Minibinder design against the positive regulator of late transcription from Aggregatibacter

Target sequence: MTLQAKSTQEEALPSEKIKGKYEGLIGEMFDVLINEFEKNSKTKNEALELAESTVLTIANYFGGRSFYLPNGTRLKAQIRANRIFKEFKGDNMNELTRKYSLSSPHIYAILRKQQKLRKMNQ

Starting binder sequence: SEEEREELVKALRERANVLGEKLKKAAEEDDDEETLKLLQQAFALFKEYSKAGLSDEELGEIAYEMLVLGGDDPELAEDVARNVVKDV

Co-folded model of the target and the binder:
């Protein structure tokens, strides 16, 4: 399904590079998202549609505000920690250590921190 | 011998209590690096006493006490104490 708002003014983007079509970092953001979606089994057209929807959603919510985007290493660790917490079932520590290549103490440290953070955020 | 076992339990409990108090302080200070270091020491400590002959039940009880002292939710502490025993 094509996006409804797109049928009136904007051209489809499947065969053109995006980076040069937009001001500032927006083109780079599109290119990065398109590449990521294609790596996750999306066609070029699907990746373009998802990237556009994602960028617009972010812009509608955060537009006009300054914020700090941490480097990817810190964010990746936070995402990993959240996944570890959700996957922990009480008796699968060995599975988690193998899946994430982390020691048991490290997995547990993550679980402790995640539980503390969730209690602070209710 | 039973006396040797009792001395081992007492020694482990004393050392675990020290680690538990340090874990509590590290959590209060949001010191993630210290927390990881202390947990590495704790896992190594329980492995040492498992090799010395303490039962899984003894190890689990003392690990649970240490983790609760360290500020953990009891349910998580119970789950982790069970995993500590399995890992040793």
């Amino acid at each position: 399904m094509t996006l409804q708002a797109k049928s009136t003014q904007e051209e489809a983007l499947p065969s053109e590079k995006i980076k040069g079509k937009y001001e500032g970092l927006i083109g780079e953001m599109f290119d990065v998202l398109i590449n990521e979606f294609e790596k996750n089994s999306k066609t070029k057209n699907e990746a373009l549609e998802l990237a556009e929807s994602t960028v617009l959603t972010i812009a509608n919510y955060f537009g006009g505000r300054s914020f700090y985007l941490p480097n990817g290493t810190r964010l990746k660790a936070q995402i990993r920690a959240n996944r570890i917490f959700k996957e922990f079932k009480g008796d699968n520590m060995n599975e988690l250590t193998r899946k994430y290549s982390l020691s048991s103490p490290h997995i547990y440290a993550i679980l402790r921190k995640q539980q503390k953070l969730r209690k602070m955020n209710q | 011998s039973e006396e040797e076992r009792e001395e081992l339990v007492k020694a482990l409990r004393e050392r675990a209590n020290v680690l538990g108090e340090k874990l509590k302080k590290a959590a209060e200070e949001d010191d993630d690096e210290e927390t990881l270091k202390l947990l590495q020491q704790a896992f190594a400590l329980f492995k040492e006493y498992s090799k010395a002959g303490l039962s899984d039940e003894e190890l689990g009880e003392i690990a649970y006490e240490m983790l609760v002292l360290g500020g953990d939710d009891p349910e998580l502490a119970e789950d982790v104490a069970r995993n500590v025993v399995k890992d040793v």

Every structure and binding outcome here comes from a prediction, and none is measured.

Trial 1 makes two swaps in the starting binder, A27G in helix 1 and L67F in helix 3. The backbone of A27 hydrogen bonds to target K116, and L67 rests against target Y108. According to the prediction, the variant binds better, and it becomes the parent sequence. Both contacts persist. An aromatic ring may suit the tyrosine, but this trial cannot separate the two swaps.

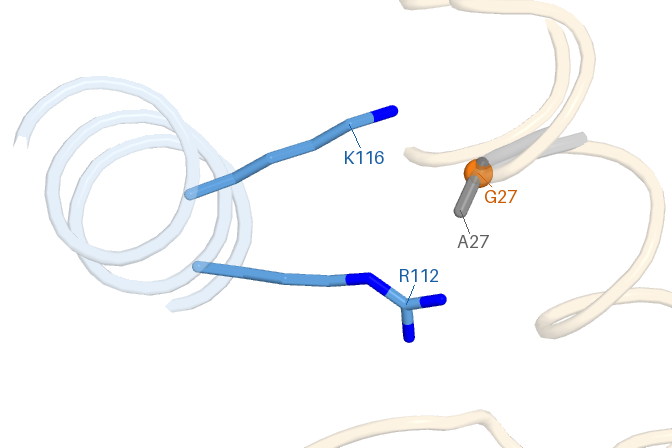
A27G beside target R112 and K116, with the old side chain gray, the new one orange and target residues blue. Here and below, any dashes link polar atoms that lie close in one sampled model; some don't hold up in repeat predictions, and the text doesn't count them.

Trial 2 combines L23G in helix 1 with F67M. L23 lies against target R112 and hydrogen bonds to it through the backbone, while F67 touches target Y108. The computed binding call is a large loss. The variant cannot be placed reliably, so its contacts are unknown. Glycine may loosen helix 1, though F67M could share the blame.

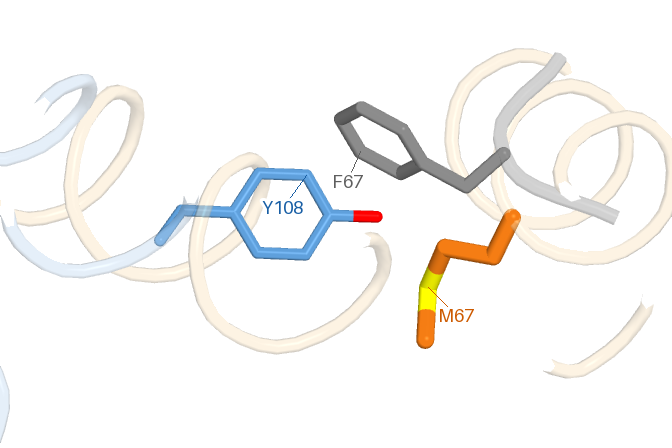
F67M near target Y108, with the variant laid onto the parent sequence's pose.

Trial 3 tries G27E, at the glycine whose backbone bonds to target K116. Predicted affinity turns out about the same, and the parent sequence stays. E27 keeps that bond, leans on K116 and forms a salt bridge with target R112, but binder L23 stops packing against R112. The changes may cancel.

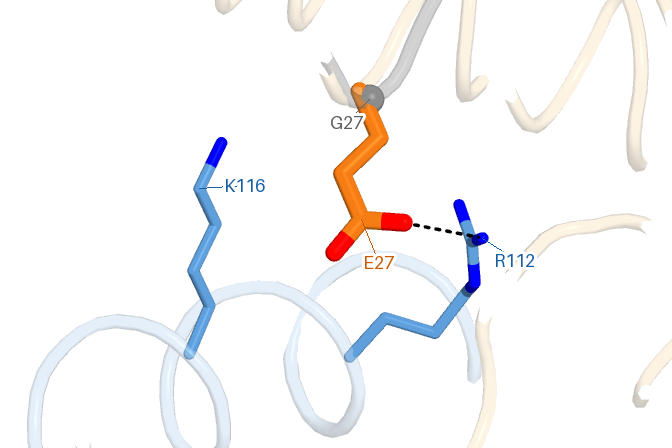
G27E with target R112 and K116.

Trial 4 pairs F43M in helix 2 with the reversion F67L. F43 covers target S104 and P105, and F67 meets target Y108. Modelled engagement persists essentially unchanged, and neither swap is kept. M43 has no stable contact, L67 still reaches Y108, and binder L23 loses its packing on target R112. The contacts do not explain why these losses are tolerated.

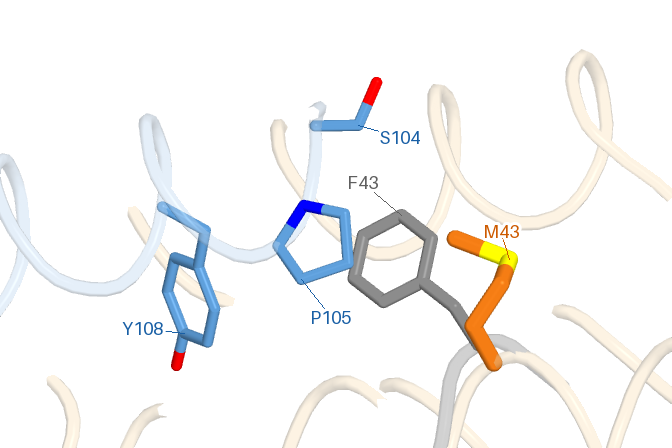
F43M with target S104, P105 and Y108.

Trial 5 makes L36Y in helix 2, where the leucine sits against target P105 and H106. The variant is predicted to bind worse than the parent sequence and is dropped. Y36 touches the same two residues, so the contacts alone give no reason.

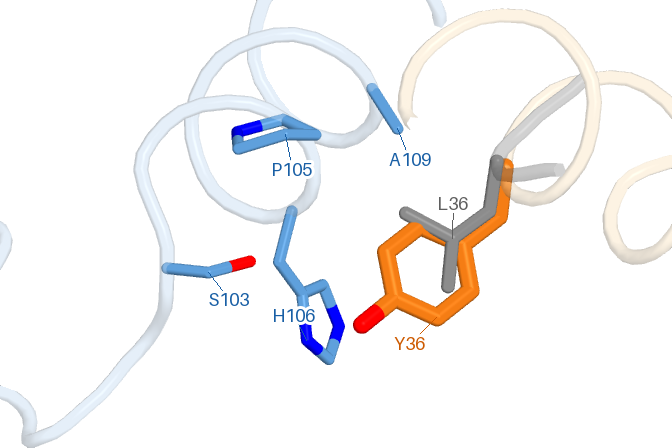
L36Y with target S103, P105, H106 and A109.

Trial 6 makes K24Q in helix 1, at a lysine that only grazes target R112. The predicted binding call is no real change, and K24 stays. Q24 is equally peripheral, which probably explains why removing the charge matters little.

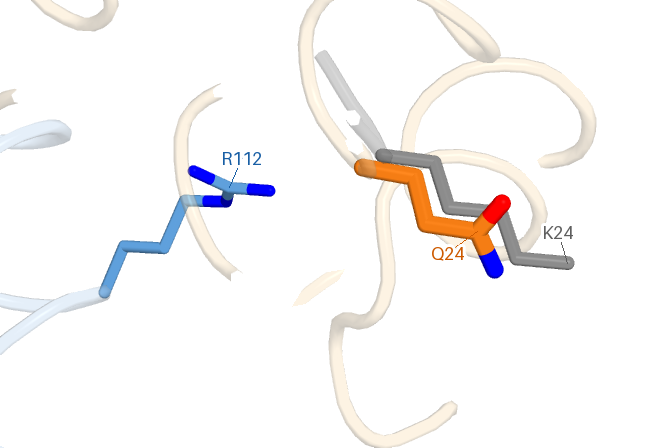
K24Q with target R112.

Trial 7 combines E28R in helix 1 with D73E in the loop before helix 4. E28 brushes target K116, while D73 touches target Q115 and forms a salt bridge with K119. Computed affinity is about unchanged, and neither swap carries forward. R28 remains marginal and E73 keeps both contacts, suggesting that either acid can serve there.

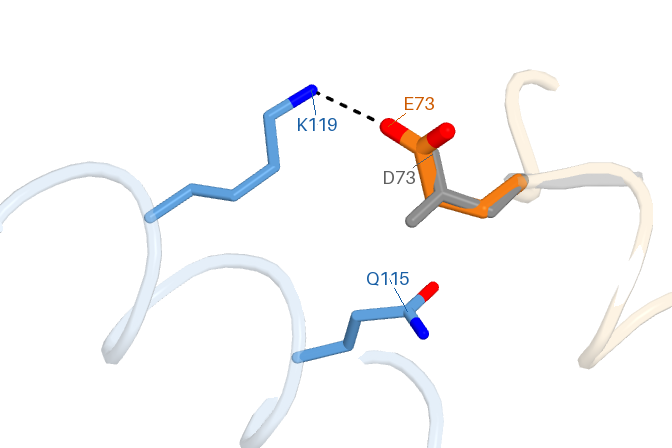
D73E with target Q115 and K119.

Trial 8 makes G70W in helix 3, where the glycine backbone hydrogen bonds to target R112. Predicted engagement wanes, so G70 stays. W70 lies against R112 without that bond. Binder D72 loses its salt bridge to R112, and binder L23 and L39 lose packing on R112 and Y108 respectively, although binder D79 gains contacts with Y108. The bulky ring probably disturbs the arrangement around the arginine.

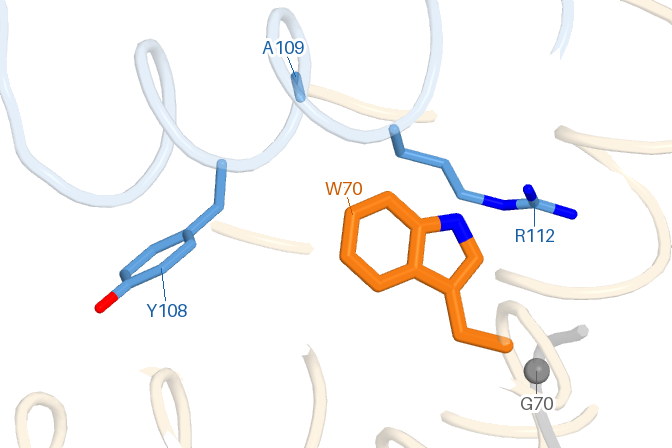
G70W with target Y108, A109 and R112.

Trial 9 pairs G27D with the loop swap D72L. G27 bonds to target K116, while D72 lies against target Y108 and R112, making a hydrogen bond to the first and a salt bridge with the second. The prediction has this variant binding far worse, and it is discarded. D27 adds packing and a salt bridge with K116, but L72 only rests on R112, and contacts shift at binder L23, D73 and L76. Losing the polar bonds of D72 is the likelier cause, though neither swap is tested alone.

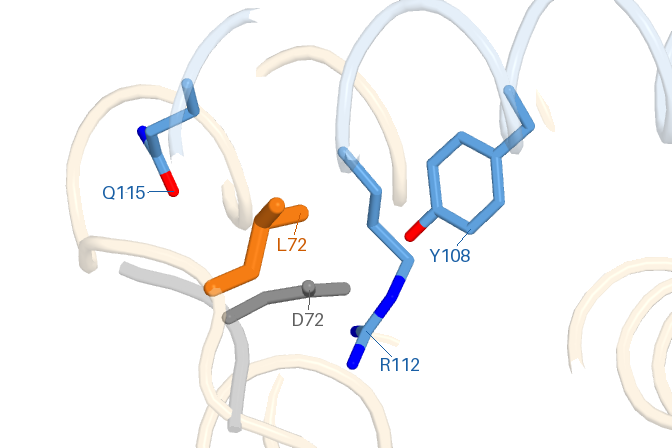
D72L with target Y108, R112 and Q115.

Trial 10 makes D87E near the end of helix 4, where the aspartate of the parent sequence scarcely reaches target S104. The computed call is a gain, and E87 joins the parent sequence. It hydrogen bonds to S104, probably because the extra methylene brings the carboxylate within comfortable reach of the hydroxyl.

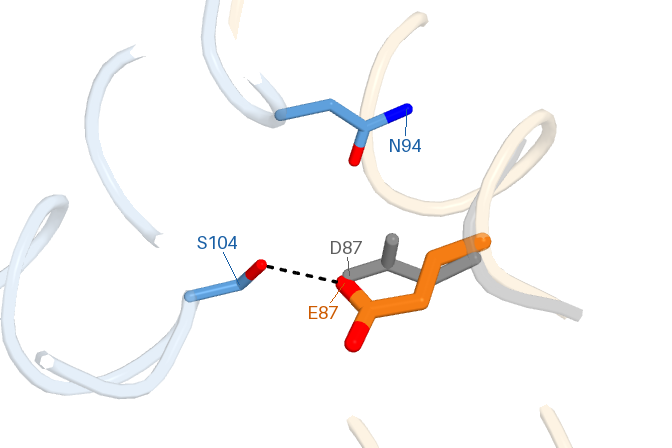
D87E with target N94 and S104.

Trial 11 makes A11S in helix 1, at a residue with no lasting target contact. Expected affinity comes out about the same, and A11 stays. The serine also makes no steady contact, consistent with a position outside the interface.

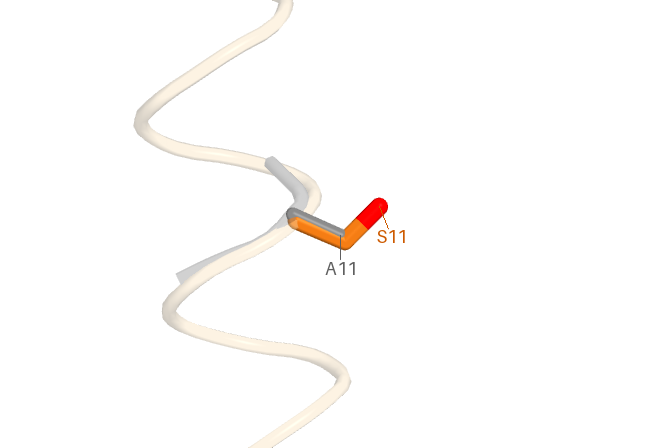
A11S, with no target residue near enough to draw.

Trial 12 tries E87I, replacing the glutamate that bonds to target S104. Modelled engagement weakens, and E87 is retained. I87 only skims target M93, N94 and S104, while binder N83 gains a hydrogen bond to the M93 backbone. That apparently does not make up for a side chain unable to bond to the serine.

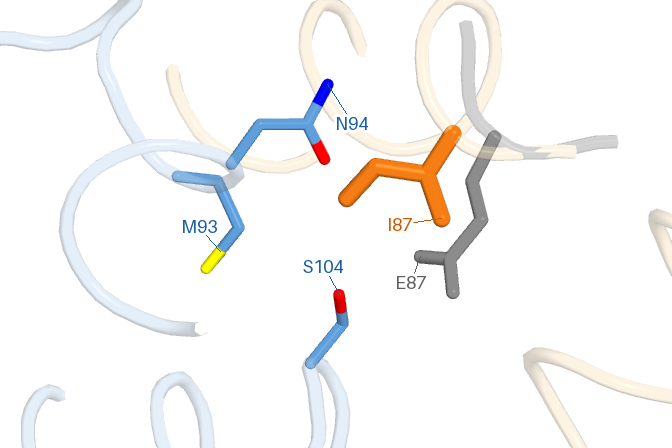
E87I with target M93, N94 and S104.

Trial 13 makes Q40Y in helix 2, where the glutamine rests on target P105. The variant is predicted to bind much like the parent sequence and is not adopted. Y40 keeps the P105 contact and adds packing and a hydrogen bond with target S103. The contacts do not explain why these additions bring no benefit.

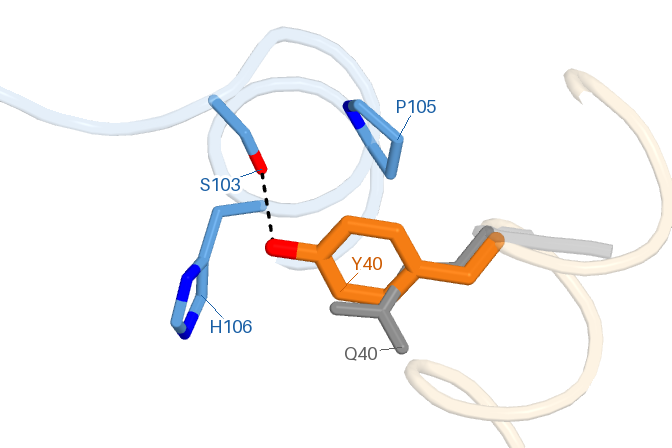
Q40Y with target S103, P105 and H106.

Trial 14 makes L36Q, at the leucine touching target P105 and H106. The predicted binding call is a loss, and L36 stays. Q36 touches H106 and hydrogen bonds to it but leaves P105. The polar bond seems a poor trade for the nonpolar surface of leucine.

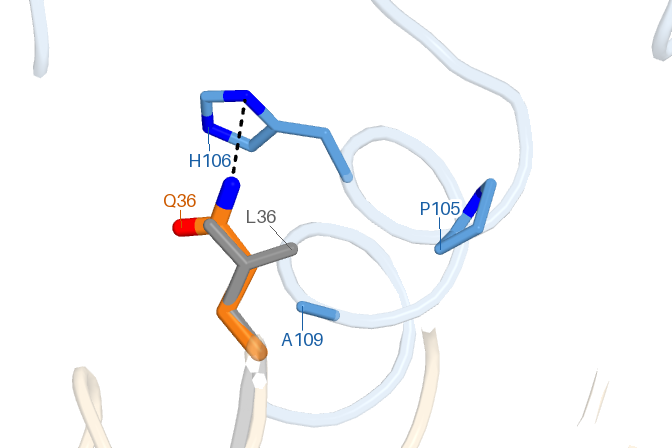
L36Q with target P105, H106 and A109.

Trial 15 tries L36N, at the same contact with target P105 and H106. Computed affinity turns out lower, and the swap is dropped. The shorter N36 makes only glancing contact with target H106 and A109. Tyrosine, glutamine and asparagine all fall short, suggesting that this position prefers the shape and fully nonpolar character of leucine.

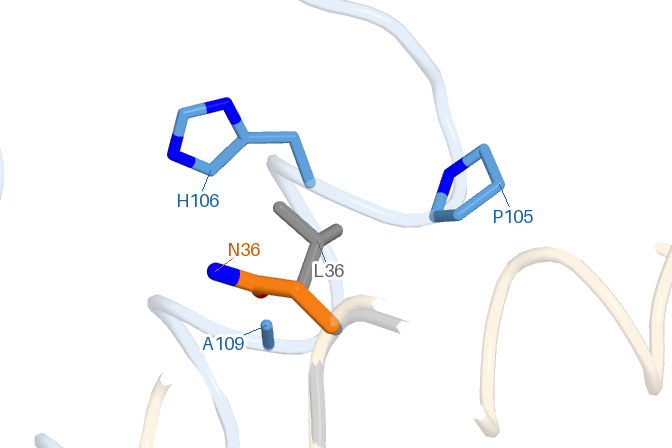
L36N with target P105, H106 and A109.

Trial 16 makes L39A in helix 2, where the leucine meets target P105, Y108 and A109. Predicted engagement strengthens, and A39 enters the parent sequence. It still touches P105 and Y108. Binder F43 now reaches Y108, binder L76 trades Y108 for target R112, and binder L36 leaves P105. The smaller side chain may let its neighbors settle more favorably around the tyrosine.

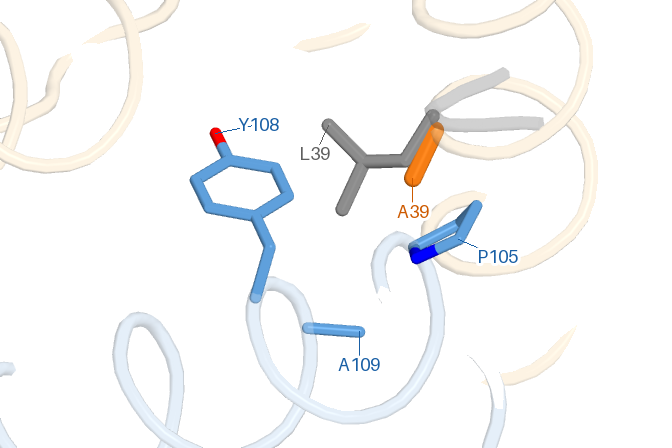
L39A with target P105, Y108 and A109.

Trial 17 combines A39Y with L76Y in helix 4. A39 touches target P105 and Y108, and L76 lies against target L111, R112 and Q115. According to the prediction, the variant binds far worse, and both swaps are rejected. Y39 adds contact with R112, while Y76 leaves R112 for Y108 and bonds to its backbone. Binder N83 also gains contacts with Y108, but binder F67 and D72 lose theirs. Two large rings probably crowd this site, though their separate effects are unknown.

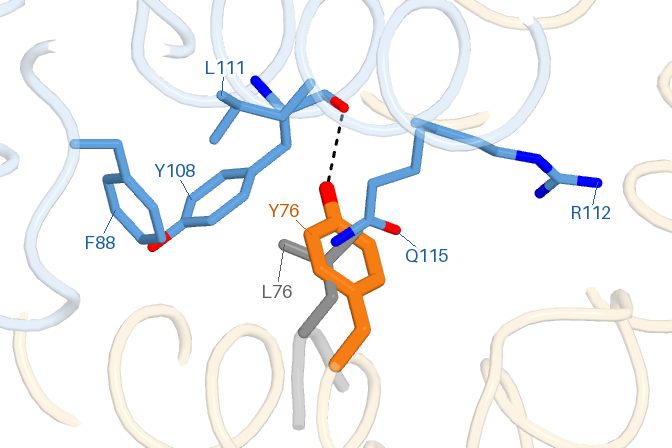
L76Y with target F88, Y108, L111, R112 and Q115.

The best design carries A27G, L39A, L67F and D87E. It is predicted to bind far better than the start, with a confidently modelled interface.

Final binder sequence: SEEEREELVKALRERANVLGEKLKKAGEEDDDEETLKLAQQAFALFKEYSKAGLSDEELGEIAYEMFVLGGDDPELAEDVARNVVKEV

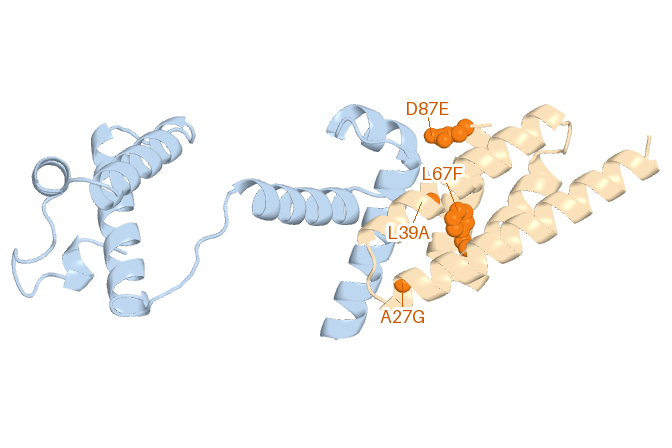
The final complex, with the target pale blue, the binder pale orange and side chains that differ from the start as orange spheres.

The predictions favor a binder that surrounds target P105, H106 and Y108 with nonpolar side chains without crowding them. That means leucine at binder position 36 and a small alanine at 39, alongside F43, F67 and V80, with L76 on neighboring target L111, R112 and Q115. The rings at 43 and 67 appear replaceable by methionine and leucine together.

The polar side of the modelled interface pairs binder acids with target bases: D30 with K116, D32 with K113, D72 with R112 and D73 with K119, although D30 and D32 are never varied. Binder D72 also bonds to Y108, the binder backbone at 23, 27 and 70 holds R112 and K116, and glutamate at 87 has the length to reach target S104. The predictions disfavor polar replacements at 36, tryptophan at 70 and isoleucine at 87. The largest predicted losses come from paired swaps: L23G with F67M, G27D with D72L, and tyrosines at both 39 and 76.